A surface that mixes exposed hydrophobic side chains with charges of both signs sets a binder a double problem: it must cover the greasy parts without stranding a charged group away from water or a partner. The target here, chloroplastic 50S ribosomal protein L9, offered such a surface, and the binder was a nanobody.

Target sequence: MISSFCLKNNKSSLSLVTSTLRQTESKSYYATEKKKVSVILSEDIPKVGQKGEELEVSKGFARNFFFMKGLAVHATHENRKLYEEFSKKIDYSSRIAEKNNAKAIKSLKKDPKITVMRRSTASGVPVETITPENISYSLKRRRGVIIDSANIIFPDQINTFGDHNIKVVFGPVEIEAVVQFGML

Starting nanobody: QVQLVESGGGSVQAGGSLRLSCAASGVISSNTIFGWFRQAPGKQREFVAAIFAGSGTTYYADSVKGRFTITRDNAKNTMYLQMDSLKPEDTAVYYCNANDLLSGYDFDEYWGQGTQVTVSS

Predicted structure:
Amino acid sequence: MISSFCLKNNKSSLSLVTSTLRQTESKSYYATEKKKVSVILSEDIPKVGQKGEELEVSKGFARNFFFMKGLAVHATHENRKLYEEFSKKIDYSSRIAEKNNAKAIKSLKKDPKITVMRRSTASGVPVETITPENISYSLKRRRGVIIDSANIIFPDQINTFGDHNIKVVFGPVEIEAVVQFGML
Amino acid sequence: QVQLVESGGGSVQAGGSLRLSCAASGVISSNTIFGWFRQAPGKQREFVAAIFAGSGTTYYADSVKGRFTITRDNAKNTMYLQMDSLKPEDTAVYYCNANDLLSGYDFDEYWGQGTQVTVSS
């Protein structure tokens, strides 16, 4: 709110009261978990998956597109059994790298600041230099994203506390990020 | 993160044509399916058309087949919906959608804010 008052405020304070409202209608209609379903592809779809492969999609996307056009079926016990021979033959190795890259790009665009912390010497200088391997490890541990350290480009050494611009490359795509080098 | 921005909506008389555009910002993987969906007042959102980023394969709802054409310009990262022979029943808010589908992993679904199409008799 807004505030021209037609209704009594039932709490004495205001944060964004209208935002907490979340309207009773939409709240009572909202399922608390993500509305997703597992589907089994009923045919090969280049760059998406192979017949017999399971995917997770939003419930609406499945109902309104995949099931409607006959591209997938529900991942029920029966359908898993029906597609078992196709499912066993699927080789996922070639697509894992694309998924890792997509997840990493999304993570870095959402939050380009990567914090690393090190002890200082008595003079306030970091006890060690930060390497691309340190950044790769931090991203895997803190965000669950996999980035080869060879793709993490430092224009200059990171040997002082403070913010340092870096680039992370994914083929032709370059993502700008910032290493926030902090003192323990 | 992908952002989708629709444009090209408006008012037209029955039998007319409109072309919707959906500009995508961010990185688009070859695993992505782009779609147009529409929602008329008081009705559920329904599928209109889709194009697969990897293969270029297209799909259409039966109600629009032969009248609507979905295309994609990879260089501009933009998807189009050419709507010909429009009918009053096509009146709705049209939404651009992108689904990045990766097997064995969580999906990413993006929606635009929608553009109004009004077809008057």

All structures and effects were computed, by comparing predicted interfaces, and none was measured. Numbering runs sequentially along each chain, without an antibody scheme. Every replacement was made in the binder, and each mutant was compared with the baseline, the best design up to that point.

At the start, the nanobody's framework and CDR loops surrounded target F61, F65 and F66, while CDR3 also lay along the strand holding target E56, V57 and S58.

## Mutant 1: N31T and Y110D

N31 in CDR1 rested against target K47, while Y110 in CDR3 had no consistent contact. The predicted change in binding was a decrease. No reliable pose emerged, so neither replacement could be singled out.

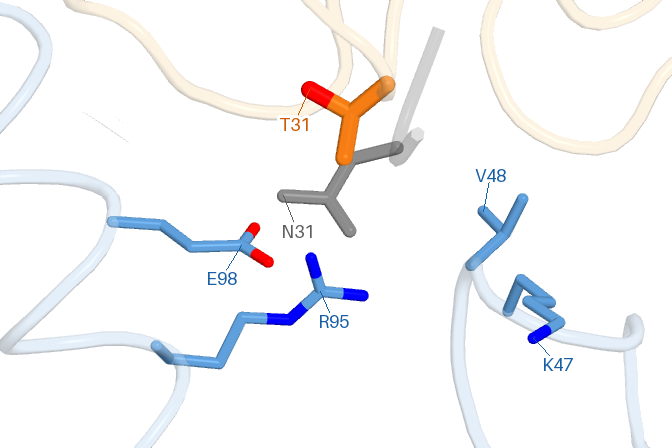
N31T near target K47, V48, R95 and E98, with the old side chain gray, the new one orange and the target's residues blue. In every panel, a dashed line is a polar contact in that particular model; the description keeps to bonds found in a majority of the models.

## Mutant 2: N97G

N97, at the base of CDR3, only grazed target F61. Following its replacement, the complex showed greatly impaired binding in the model, and its arrangement became uncertain. So light a contact hardly explained this; glycine may have loosened the loop's foundation.

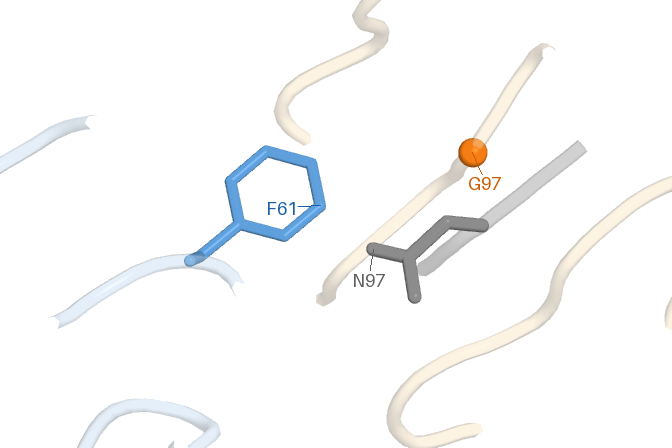
N97G beside target F61.

## Mutant 3: Y105R

Y105 in CDR3 lay against target K99. Arginine there was expected to raise affinity, and it entered the baseline. The binder shifted, and R105 formed a salt bridge with target E54 while leaning on E56. A long, positive side chain plausibly suited this acidic strand.

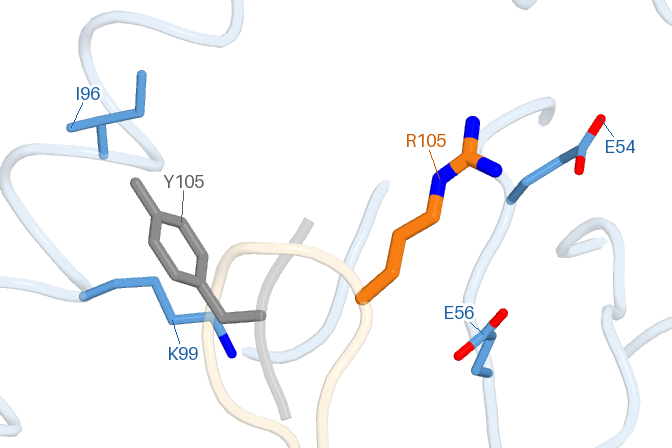
Y105R among target E54, E56, I96 and K99.

## Mutant 4: F107L and E109I

In CDR3, F107 contacted target K36, E56, V57 and S58, and E109 hydrogen-bonded to S58. Carrying both replacements, the modelled complex appeared far less stable than the baseline, with no dependable pose. Losing the broad ring, the hydrogen-bonding group or both could have been responsible.

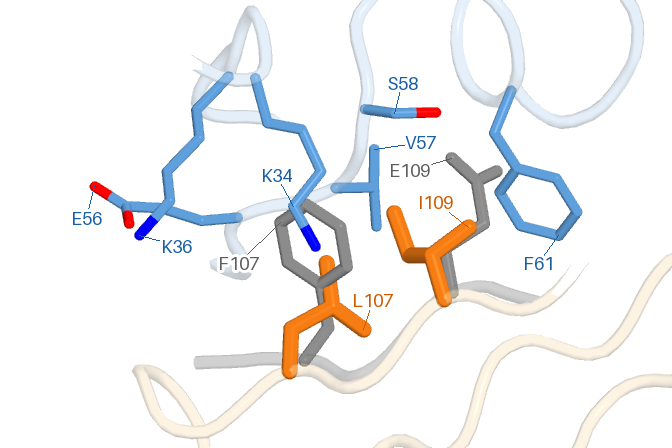
F107L and E109I laid onto the earlier pose, near target K36, E56, V57 and S58.

## Mutant 5: N99L, R105Y and D106T

These CDR3 residues met the target separately: N99 touched F61, R105 paired with E54, and D106 paired with K36. Computed binding fell sharply, and the binder could not be placed with confidence. Two salt-bridging groups were gone, but the three effects could not be separated.

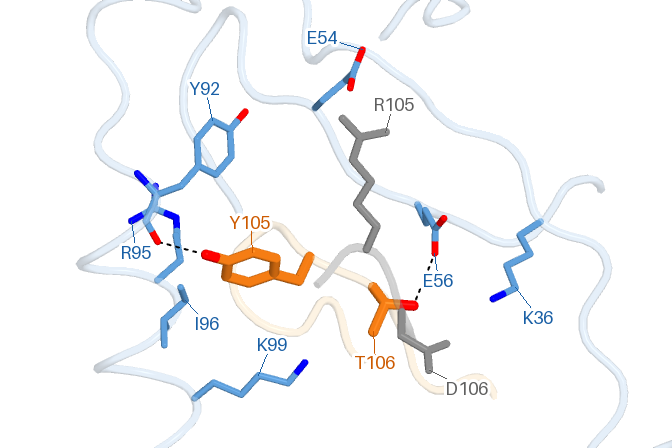
R105Y and D106T near target K36, E54, E56 and K99.

## Mutant 6: S30D and T57R

S30 in CDR1 brushed target K47, and T57 in CDR2 had no lasting partner. With the pair replaced, the complex showed improved predicted binding, and both were kept. In the shifted pose, D30 lay more fully against K47, while R57 still lacked a steady contact. Placing an acid near lysine may have helped, though it was not tested alone.

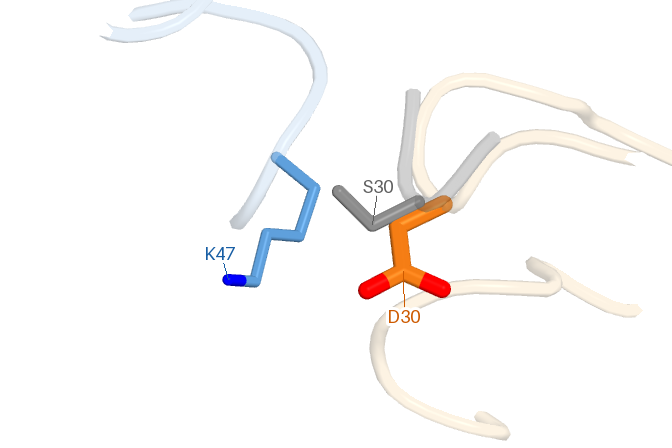
S30D beside target K47.

## Mutant 7: I33V, N99Q and R105Y

I33 in CDR1 touched target V48, F61 and F66, N99 touched F61, and R105 paired with target E54. Together the replacements were expected to lower affinity. The pose moved: V33 retained only F61, Y105 returned to target K99, and Q99 added hydrogen bonds to target S58. Those bonds apparently did not offset the lost packing and salt bridge.

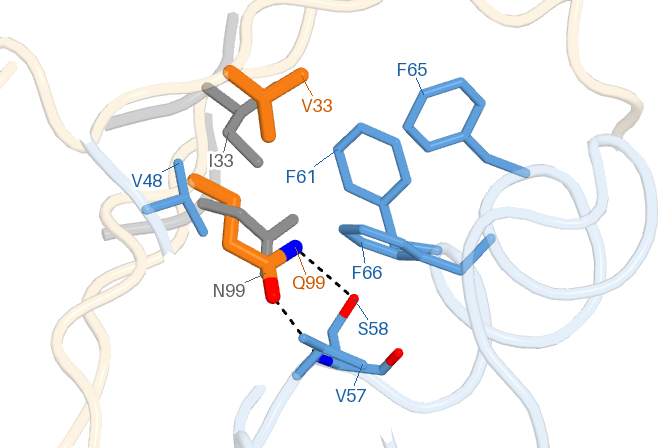
I33V and N99Q near target V48, S58, F61 and F66.

## Mutant 8: N99L and D106T

N99 sat against target F61, and D106 now only skimmed target E56. The modelled complex appeared much less stable than the baseline. After a shift in pose, L99 reached target V57 as well as F61, and T106 still skimmed E56. These contacts did not explain the loss.

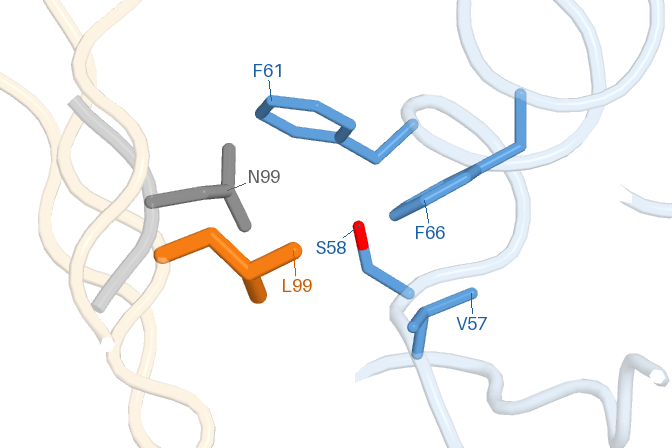
N99L near target V57, S58, F61 and F66.

## Mutant 9: D100G, S103E and D106T

In CDR3, D100 and S103 had no regular partners, and D106 lay lightly against target E56. Predicted binding increased, and all three replacements joined the baseline.

The binder settled differently. T106 lay against target K36 and E56 and hydrogen-bonded to E56, E103 grazed target K99, and G100 made no steady contact. Elsewhere, binder D30 gained a salt bridge with K47, R105 reached target L55, and F107 reached F66. Exchanging an acid beside E56 for a hydrogen-bond donor was a plausible benefit, but the credit belonged to the set.

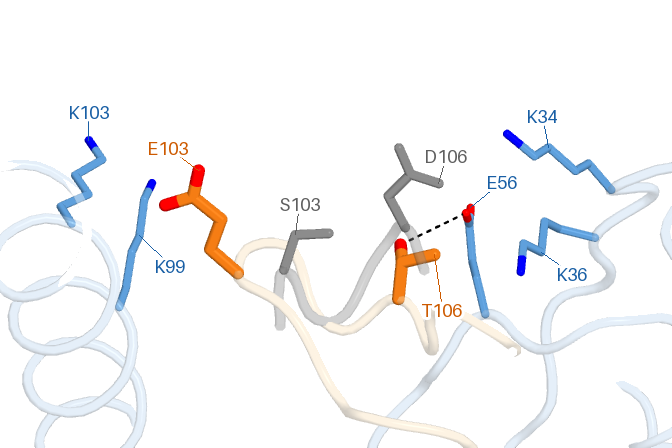
D106T and S103E near target K36, E56 and K99.

## Mutant 10: N97E, L101I and T106K

N97 grazed target F61, L101 in CDR3 covered target V48 and L55, and T106 engaged K36 and E56. Following these replacements, computed binding was severely impaired. E97 still only grazed F61, I101 drew back from both partners, K106 held no steady contact, and binder F52 lost target L71. Isoleucine's earlier branching may have shortened its reach, and target K36 may have repelled the new lysine.

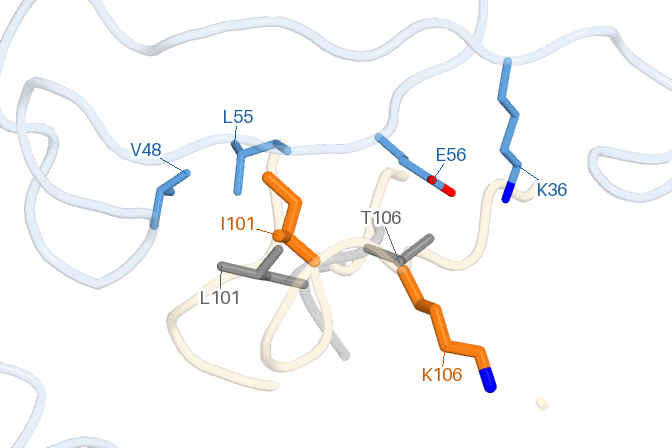
T106K and L101I near target K36, V48, L55 and E56.

## Mutant 11: V27E, F107W and E109N

V27 in CDR1 had no stable contact. F107 lay against target V48, V57 and F66, its backbone bonded to K36 and E56, and E109 bonded to target S58. The mutant was expected to lose much affinity, and it gave no trustworthy pose. Tryptophan may have been too bulky, although the other replacements remained suspects.

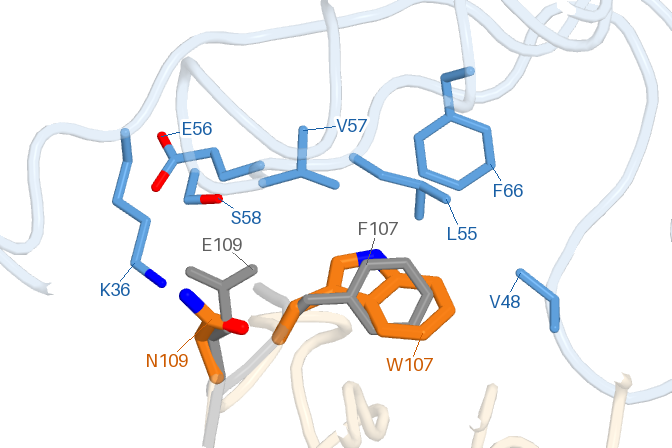
F107W and E109N laid onto the earlier pose, near target V48, V57, S58 and F66.

## Mutant 12: N99L and D108E

N99 contacted target F61, while D108 in CDR3 just reached target K36. With both replaced, the predicted complex appeared far less stable. Each new residue kept the same contact, and binder F107 even gained target L55, leaving the decline unexplained.

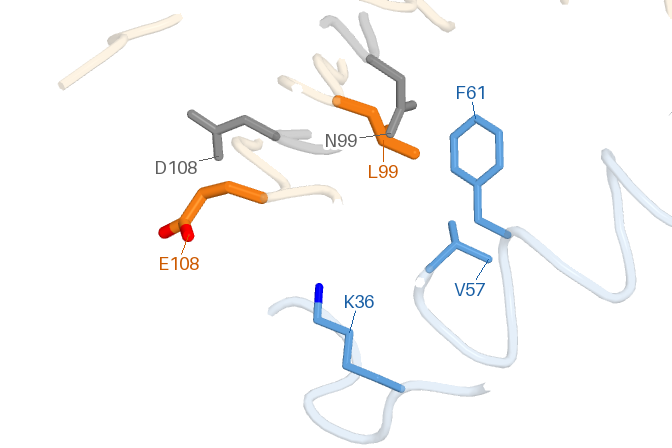
N99L and D108E near target K36, V57 and F61.

## Mutant 13: L101F, E103M and T106A

L101 covered target V48 and L55, E103 brushed target K99, and T106 engaged K36 and E56. Computed binding dropped steeply. In an altered pose, F101 added target V57 and M103 spread over target R95, I96 and K99. However, A106 lost its partners, binder F52 left V48 and L71, and R105 left L55. The new hydrophobic contacts seemingly came at the expense of the existing fit.

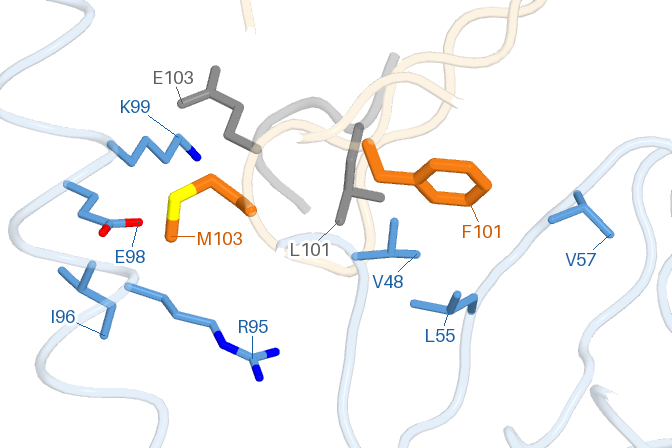
L101F and E103M near target V48, L55, V57, R95, I96 and K99.

## Mutant 14: N99L

N99 lay against target F61. After this replacement alone, the complex showed heavily impaired predicted binding and no reliable pose. Leucine could therefore have accounted for the losses in mutants 5, 8 and 12. Despite the aromatic neighbour, asparagine's shape or polarity may have been needed to support CDR3.

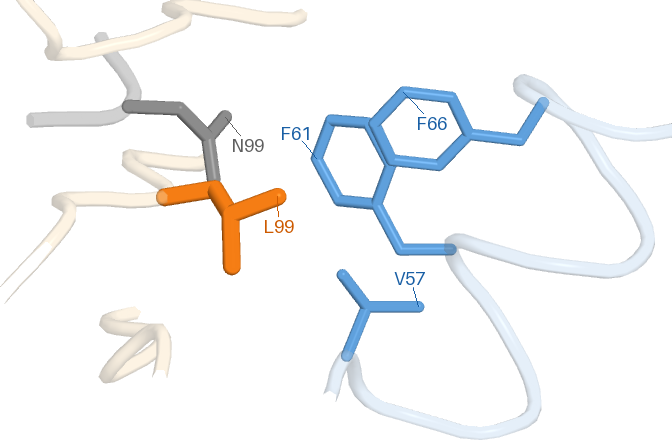
N99L near target V57, F61 and F66.

## Mutant 15: D108E

D108 made marginal contact with target K36. Glutamate was expected to leave affinity about the same, and the baseline was retained. E108 touched K36 just as lightly, probably because this peripheral position tolerated either acid. That pointed again to N99L in mutant 12.

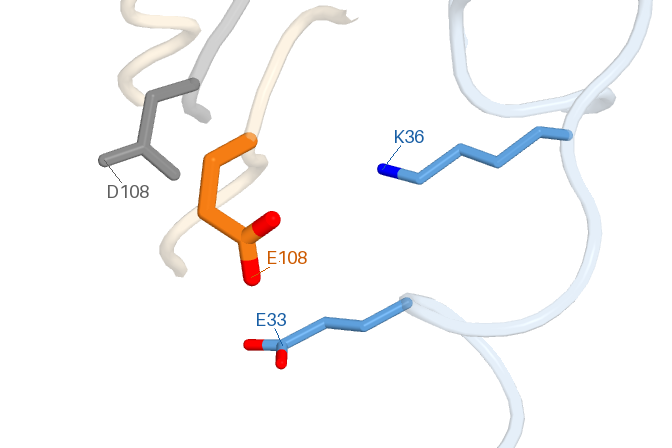
D108E near target E33 and K36.

## What the predictions favored

The best design was mutant 9, carrying S30D, T57R, D100G, S103E, Y105R and D106T. Its modelled interface was confident, and its predicted binding was far better than at the start.

Final nanobody: QVQLVESGGGSVQAGGSLRLSCAASGVISDNTIFGWFRQAPGKQREFVAAIFAGSGRTYYADSVKGRFTITRDNAKNTMYLQMDSLKPEDTAVYYCNANGLLEGRTFDEYWGQGTQVTVSS

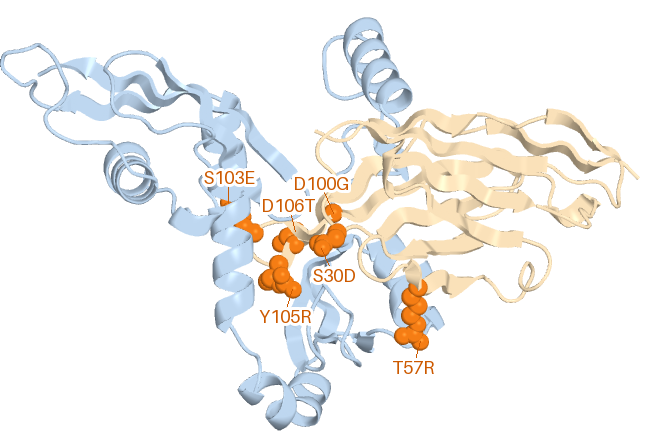
The final complex, with the target pale blue, the binder pale orange and side chains that differ from the start as orange spheres.

The predictions favored a hydrophobic center, with binder I33, F37, F47, F52, Y59, L101 and F107 covering target V48, L55, V57, F61, F65, F66 and L71. Around it they favored complementary charges: in the final model, binder D30 paired with target K47, R57 with E43, D62 with K69, and R105 with E53, having earlier met E54. Along the target's strand, the preferred design used threonine at binder position 106 to bond with E56, and glutamate at 109 to bond with S58.

The clearest things to avoid were glycine at binder position 97 and leucine at 99, each heavily penalized alone. Shrinking I33, reshaping L101 or F107, and replacing T106 or E109 were disfavored only in combinations. Added hydrophobic contact did not by itself improve predicted binding.